Student: The target is the H/ACA RNA-protein complex protein Gar1, from Candidatus Marsarchaeota.

Target sequence: MKKLGKVLHVSPVTKRLILRCSEQLLPKGYVVDATGFVVGKIDDVFGPVTRPYCAVKLARGIDPEKYVGSQLFVVDVAEKSKNLRKAY

Starting minibinder: SKYAEEQLEKLKPYLSEKEVEELRKVFKAPKGAIVEITFMGKRQPFYASKSPDDFLSALAREIINQ

Predicted complex (target, then binder):
Amino acid sequence: MKKLGKVLHVSPVTKRLILRCSEQLLPKGYVVDATGFVVGKIDDVFGPVTRPYCAVKLARGIDPEKYVGSQLFVVDVAEKSKNLRKAY
Amino acid sequence: SKYAEEQLEKLKPYLSEKEVEELRKVFKAPKGAIVEITFMGKRQPFYASKSPDDFLSALAREIINQ
């Protein structure tokens, strides 16, 4: 797991989680919480290239407000198969 | 959108008229493109955004609310 960023807020329009992120964290992986629970995927990267924002689109059934202020992480698709818990 | 316009109005006291116009370039570029604009007096590259709501609100929150 690699650190993505702390959730700053939830968009009231798109319902995505907004956080600072590194552009080098490509959107090919899954976004997880500190316990390894899959919360969603990176849906957009925007803002200054040197200090970008990411928008995370949440998986169905997840309350976005629970994650405000929380550190999120990214896992590779290959790493997903080893030690992650899936949302059911 | 009405929300995006409200967020832009919060930013305008901190930006020149030219800087406000250059933010619009960010919304016109294709997703994944990089657009060089002047922002807060600094010429710098920005990722294109197709969500003015999320883009402008993130900037407004950073500058005003810290």

Every structure and binding outcome here comes from prediction, not measurement.

Is it correct to say that the binder's R61H variant outperforms the starting design?

Tutor: Incorrect; predicted performance is on par. In the binder's third helix, Arg61 rests against target His9. Histidine keeps that contact and also reaches target Leu8, suggesting that a long, charged side chain is unnecessary here. The starting design remains the incumbent, the best so far.

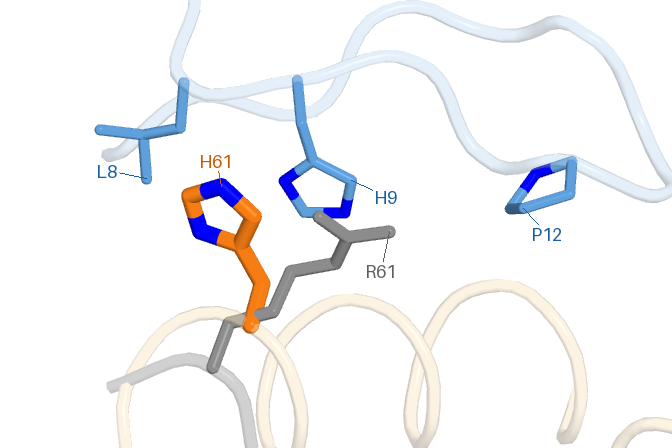
R61H beside target Leu8, His9 and Pro12, with the old side chain gray, the new one orange and target residues blue. Here and below, any dashes link polar atoms that lie close in one sampled model; a bond that most other predictions lack is treated as absent in the text.

Student: Does S51H with E62Q hurt binding?

Tutor: No, predicted binding is essentially unchanged, and neither is kept. The binder's loop residue His51 leans on target Thr14, which serine only grazes. In the third helix, Gln62 gives up glutamate's salt bridges to target Arg20 and Arg51 but hydrogen-bonds to target Arg20 and Tyr53, which may compensate.

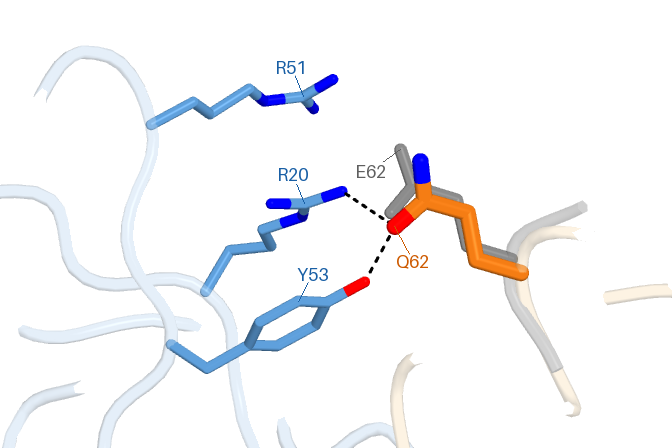
E62Q with target Arg20, Arg51 and Tyr53.

Student: Is the combination of P45K, F55L and L56M an upgrade?

Tutor: Yes, a predicted upgrade, and it becomes the incumbent. In the binder's second strand, Lys45 retains proline's packing and backbone hydrogen bond with target Val49. In the third helix, Leu55 keeps contact with target Phe46 but not Gly47, while position 56 stays off the interface. Binder Ser49 now engages target Asp44 and Phe46, and binder Lys50 replaces Lys31 in bonding to the backbone of target Asp43. Removing proline may suit the strand, but no single change can take the credit.

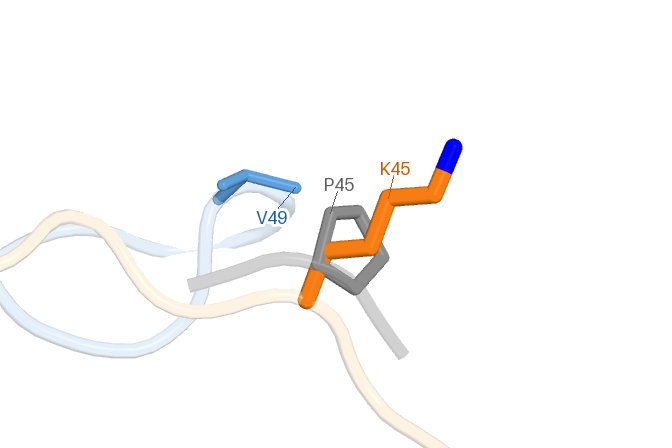
P45K next to target Val49.

Student: Is it correct that Q44H with Y47H outperforms the incumbent?

Tutor: Incorrect; it is predicted to underperform and is dropped. Both sit in the binder's second strand. Position 44 loses a faint contact with target Pro48. His47 keeps the backbone bond to target Gly47 and contacts with Phe46 and Val49, but loses tyrosine's reach to target Val45 and Pro52. Histidine may suit this nonpolar patch poorly, though either change could be responsible.

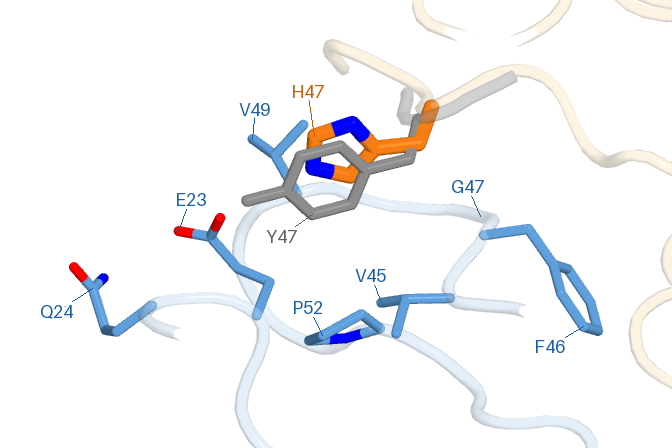
Y47H among target Val45, Phe46, Gly47, Val49 and Pro52.

Student: Do E22D and M40L hurt binding?

Tutor: No, they are predicted to help, and both join the incumbent. Binder position 22 lies in the second helix and position 40 in a loop. Neither has a lasting contact with the target before or after, so the contacts do not explain the gain.

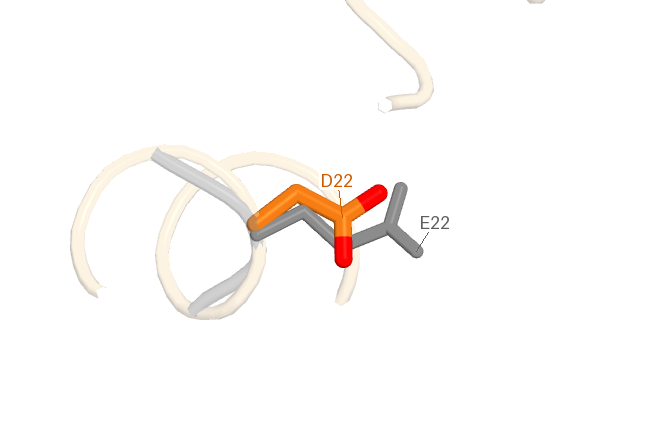
E22D, with no target residue close enough to draw.

Student: Is K2F an upgrade?

Tutor: Yes, a computed upgrade, and it is carried forward. This step swaps a positive charge for an aromatic ring at the start of the binder's first helix. The gain belongs to this change alone, but its cause is unclear, since neither side chain steadily touches the target.

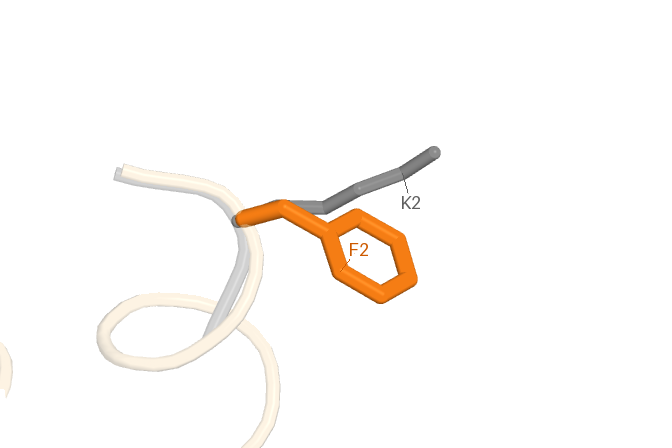
K2F, with no target residue within drawing range.

Student: Would it be correct to say that S49D with D53Q outperforms the incumbent?

Tutor: Incorrect; it underperforms by a wide margin in the predictions and is discarded. The binder's loop residue Ser49 hydrogen-bonds to target Asp44. Aspartate gains a salt bridge to target Arg16 but puts a negative charge beside Asp44, and binder Lys50 loses contacts with target Asp43 and Asp44. Binder position 53, in the third helix, touches target Val13 either way. Charge repulsion is a plausible cause, although the changes are not separated.

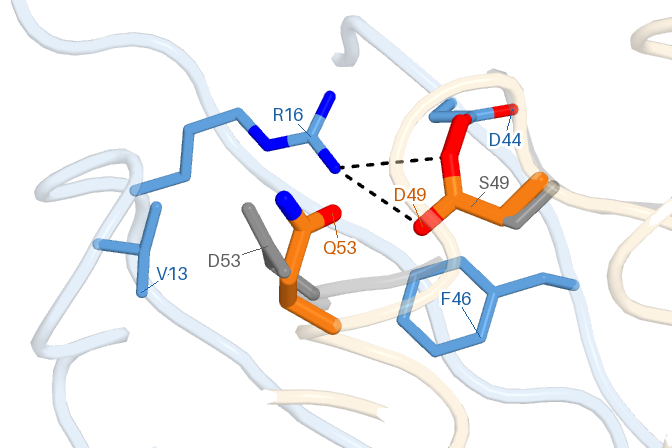
S49D and D53Q with target Val13, Arg16, Asp44 and Phe46.

Student: Do F39Y, K45Y and R61H together hurt binding?

Tutor: No, modelled binding is essentially unchanged, so the incumbent stays. Binder position 39, in the first strand, remains off the interface, and His61 again meets target Leu8 and His9. Binder Tyr45 holds target Val49 just as lysine does, including the backbone bond, which needs no particular side chain.

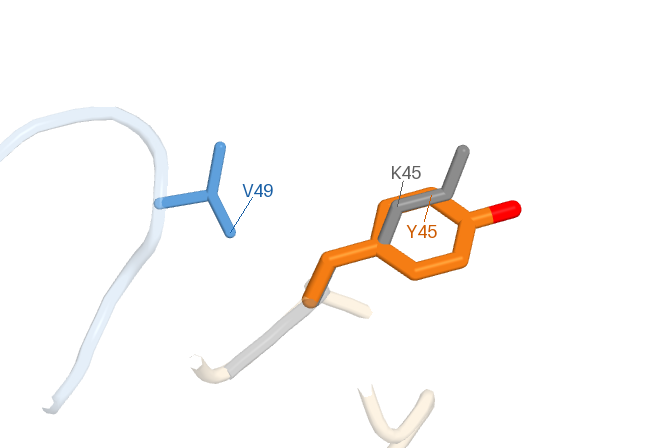
K45Y beside target Val49.

Student: Is A48L an upgrade?

Tutor: No, a predicted downgrade, and it is left behind. At this position in the binder's second strand, both alanine and leucine only brush target Asp44, Val45 and Phe46. With leucine, binder Asp54 ends up near the similarly charged target Asp44. The extra bulk may shift the fit without adding useful packing.

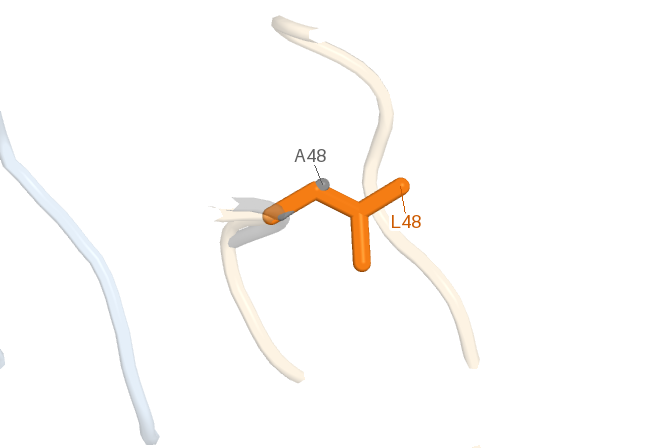
A48L, with no target residue near enough to be shown.

Student: Is it correct that S49Y with S51Q outperforms the incumbent?

Tutor: Incorrect; it is predicted to do far worse, and neither is kept. Binder Tyr49 presses against target Asp44 but loses serine's hydrogen bond to it and the contact with target Phe46. Binder Gln51 settles against target Thr14. Between them, Lys50 loses its salt bridge to target Asp43 and its hydrogen bonds to Asp43 and Asp44. Larger side chains may be pushing this loop out of position.

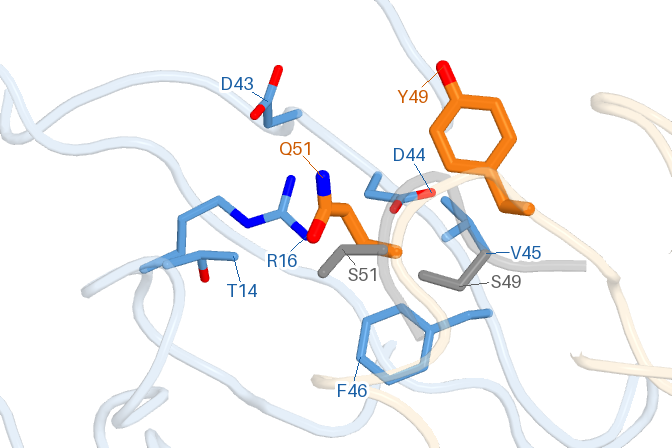
S49Y and S51Q near target Thr14, Arg16, Asp43, Asp44 and Phe46.

Student: Does S49T with E62F hurt binding?

Tutor: No, computed binding is essentially unchanged, and the incumbent stands. Binder Thr49 preserves both the hydrogen bond to target Asp44 and the contact with Phe46, consistent with a small hydroxyl side chain suiting this spot. Binder Phe62 gives up the salt bridge to target Arg20 and the hydrogen bond to Tyr53, so those links appear dispensable.

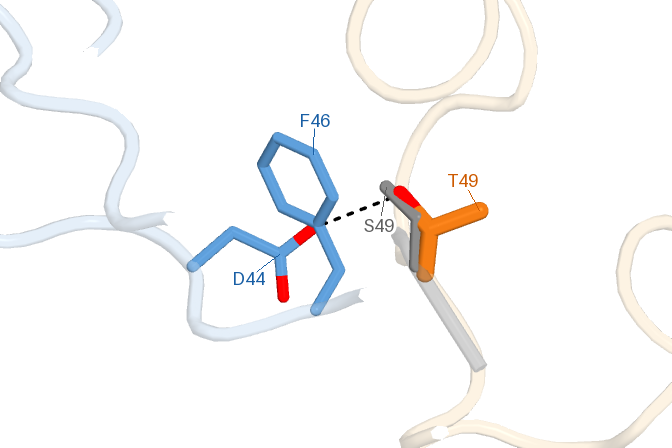
S49T with target Asp44 and Phe46.

Student: Is the set V20I, E36P and K45Q an upgrade?

Tutor: No, more of a sidegrade in the predictions, and it is not adopted. Binder positions 20, in the second helix, and 36, in the first strand, make no lasting target contact in either form. Binder Gln45 matches lysine's contacts with target Val49, so the positive charge seems unnecessary.

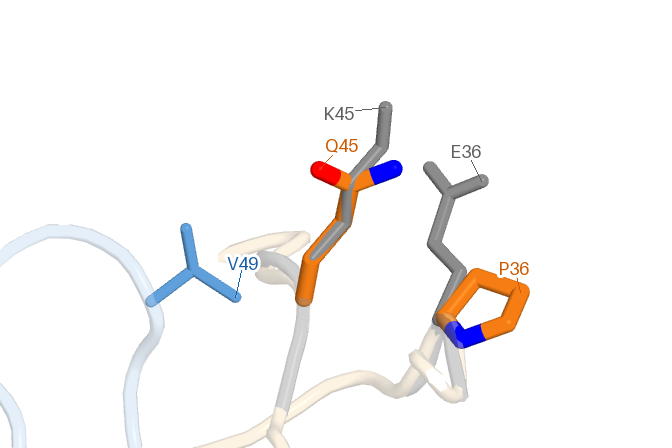
K45Q and E36P, shown with target Val49.

Student: Is it correct to say that P13K, Y47R and R61P together outperform the incumbent?

Tutor: Incorrect; predicted performance is on par, so nothing carries forward. Binder position 13, in the first helix, stays off the interface, and Pro61 lets go of target His9. Binder Arg47 keeps the backbone bond to target Gly47 and the contact with Phe46, but loses Val45, Val49 and Pro52. New contacts from binder Ser57 to target His9 and binder Ala58 to target Phe46 may compensate. Still, lost packing alone now looks insufficient to explain the earlier step with His47.

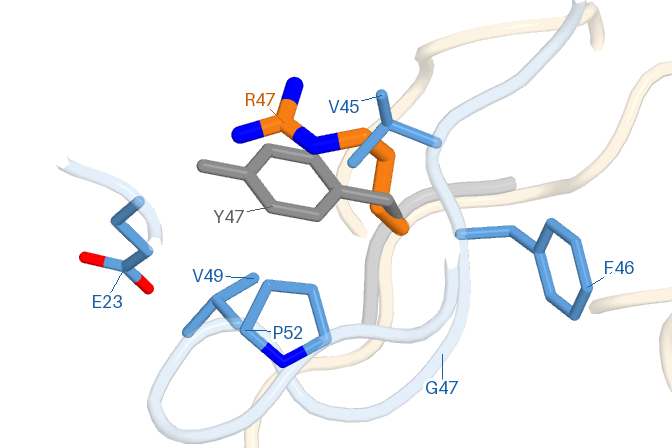
Y47R among target Glu23, Val45, Phe46, Gly47, Val49 and Pro52.

Student: Do F46G, S49A and D54Y hurt binding?

Tutor: Yes, they hurt predicted binding severely and are dropped. In the binder's second strand, glycine removes the ring lying on target Gly47 and Pro48. Binder Ala49 has no hydroxyl for target Asp44. In the third helix, Tyr54 makes new contacts, including hydrogen bonds to target Arg16 and Asp43, but forfeits aspartate's salt bridge to Arg16 and its hydrogen bonds to target Ser11 and Thr14. Any of these losses could matter.

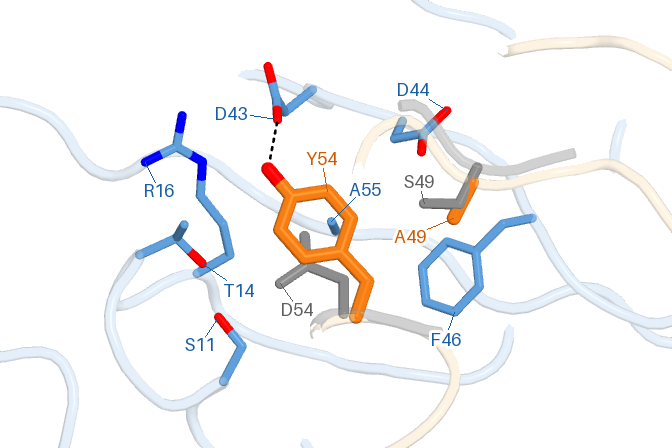
D54Y and S49A with target Ser11, Thr14, Arg16, Asp43, Asp44 and Phe46.

Student: Is I34V an upgrade?

Tutor: No, a predicted sidegrade, so isoleucine stays. From the binder's first strand, either side chain only skims target Val49, so trimming a methyl group probably removes little.

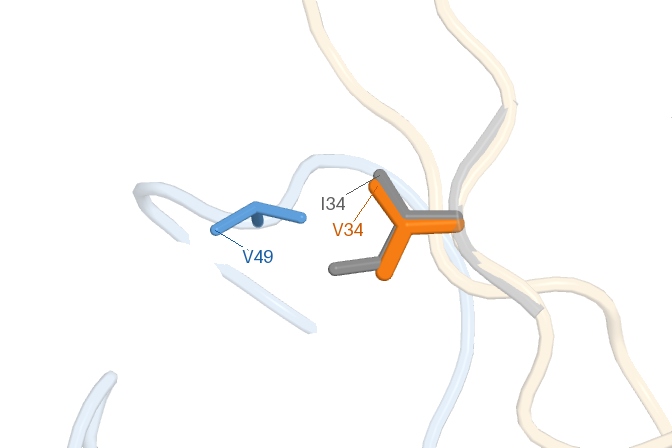
I34V near target Val49.

Student: Is it correct that L55W with S57Q outperforms the incumbent?

Tutor: Incorrect; it is predicted to fall far short and is discarded. In the binder's third helix, Trp55 keeps target Phe46 and adds Gly47, while Gln57 keeps the hydrogen bond to target His9 and adds Pro12. Binder Tyr3, meanwhile, loses its hold on that proline. Crowding is possible, but the contacts do not clearly explain so large a drop.

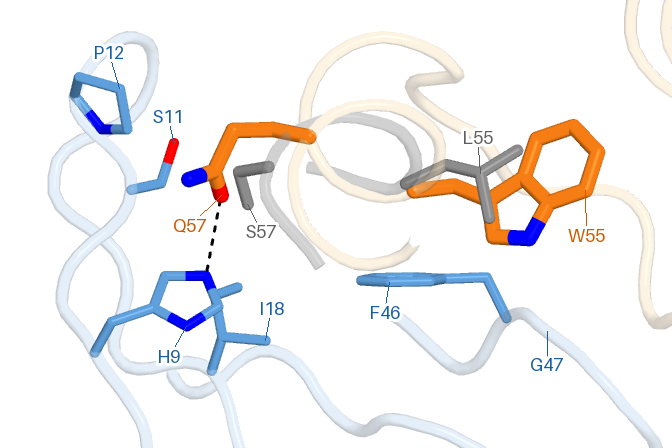
S57Q and L55W with target His9, Pro12, Phe46 and Gly47.

Student: Does V20I with K45Q hurt binding?

Tutor: No, expected binding is essentially unchanged, and the incumbent remains. Binder Ile20, like valine, has no stable target contact, and Gln45 again preserves the packing and backbone bond with target Val49. The pair fares alike with or without E36P.

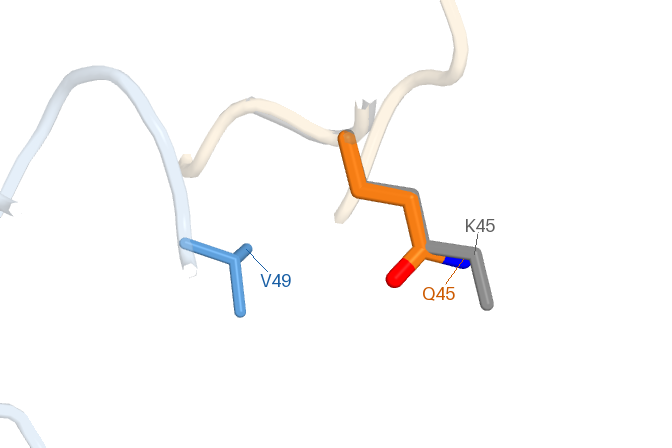
K45Q next to target Val49.

Student: Which design is best overall?

Tutor: The one carrying K2F, E22D, M40L, P45K, F55L and L56M. It is predicted to bind far better than the starting design, and its interface is modelled with confidence.

Final sequence: SFYAEEQLEKLKPYLSEKEVEDLRKVFKAPKGAIVEITFLGKRQKFYASKSPDDLMSALAREIINQ

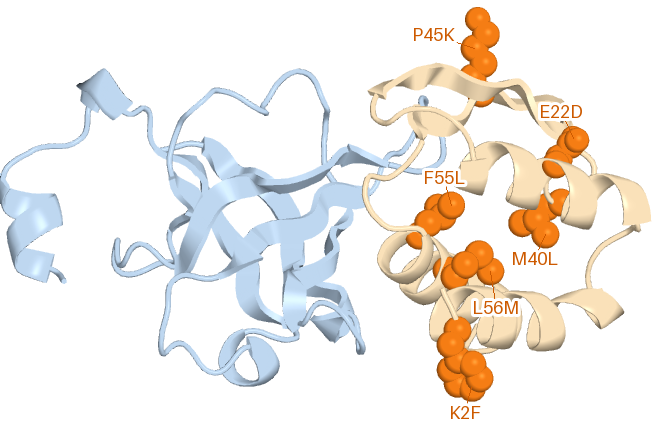
The whole final complex, with the target pale blue, the binder pale orange and side chains that differ from the start as orange spheres.

Student: What does this target want from a binder?

Tutor: The predictions favor a strand whose backbone pairs with target Val49 and Gly47 through binder positions 45 and 47. Position 45 accepts lysine, glutamine or tyrosine. Binder Phe46 and Tyr47 cover the adjoining nonpolar surface, although arginine at 47 is tolerated in one combination, and position 48 does better with alanine than leucine.

In the following loop, they favor serine or threonine at binder position 49, bonding to target Asp44, with binder Lys50 placed to reach target Asp43. In the third helix, they favor keeping Asp54 for target Ser11, Thr14 and Arg16, Leu55 against target Phe46, and Ser57 beside target His9. Binder Tyr3 covers target Pro12 and Val13, while binder positions 61 and 62 look permissive. Changes away from the interface can also improve predicted binding.

The binder changes to avoid, judged mostly from combinations, are negative charge or bulk at 49, leucine at 48, paired histidines at 44 and 47, enlarging 55 and 57 together, and removing the Phe46 ring, Ser49 hydroxyl and Asp54 charge at once.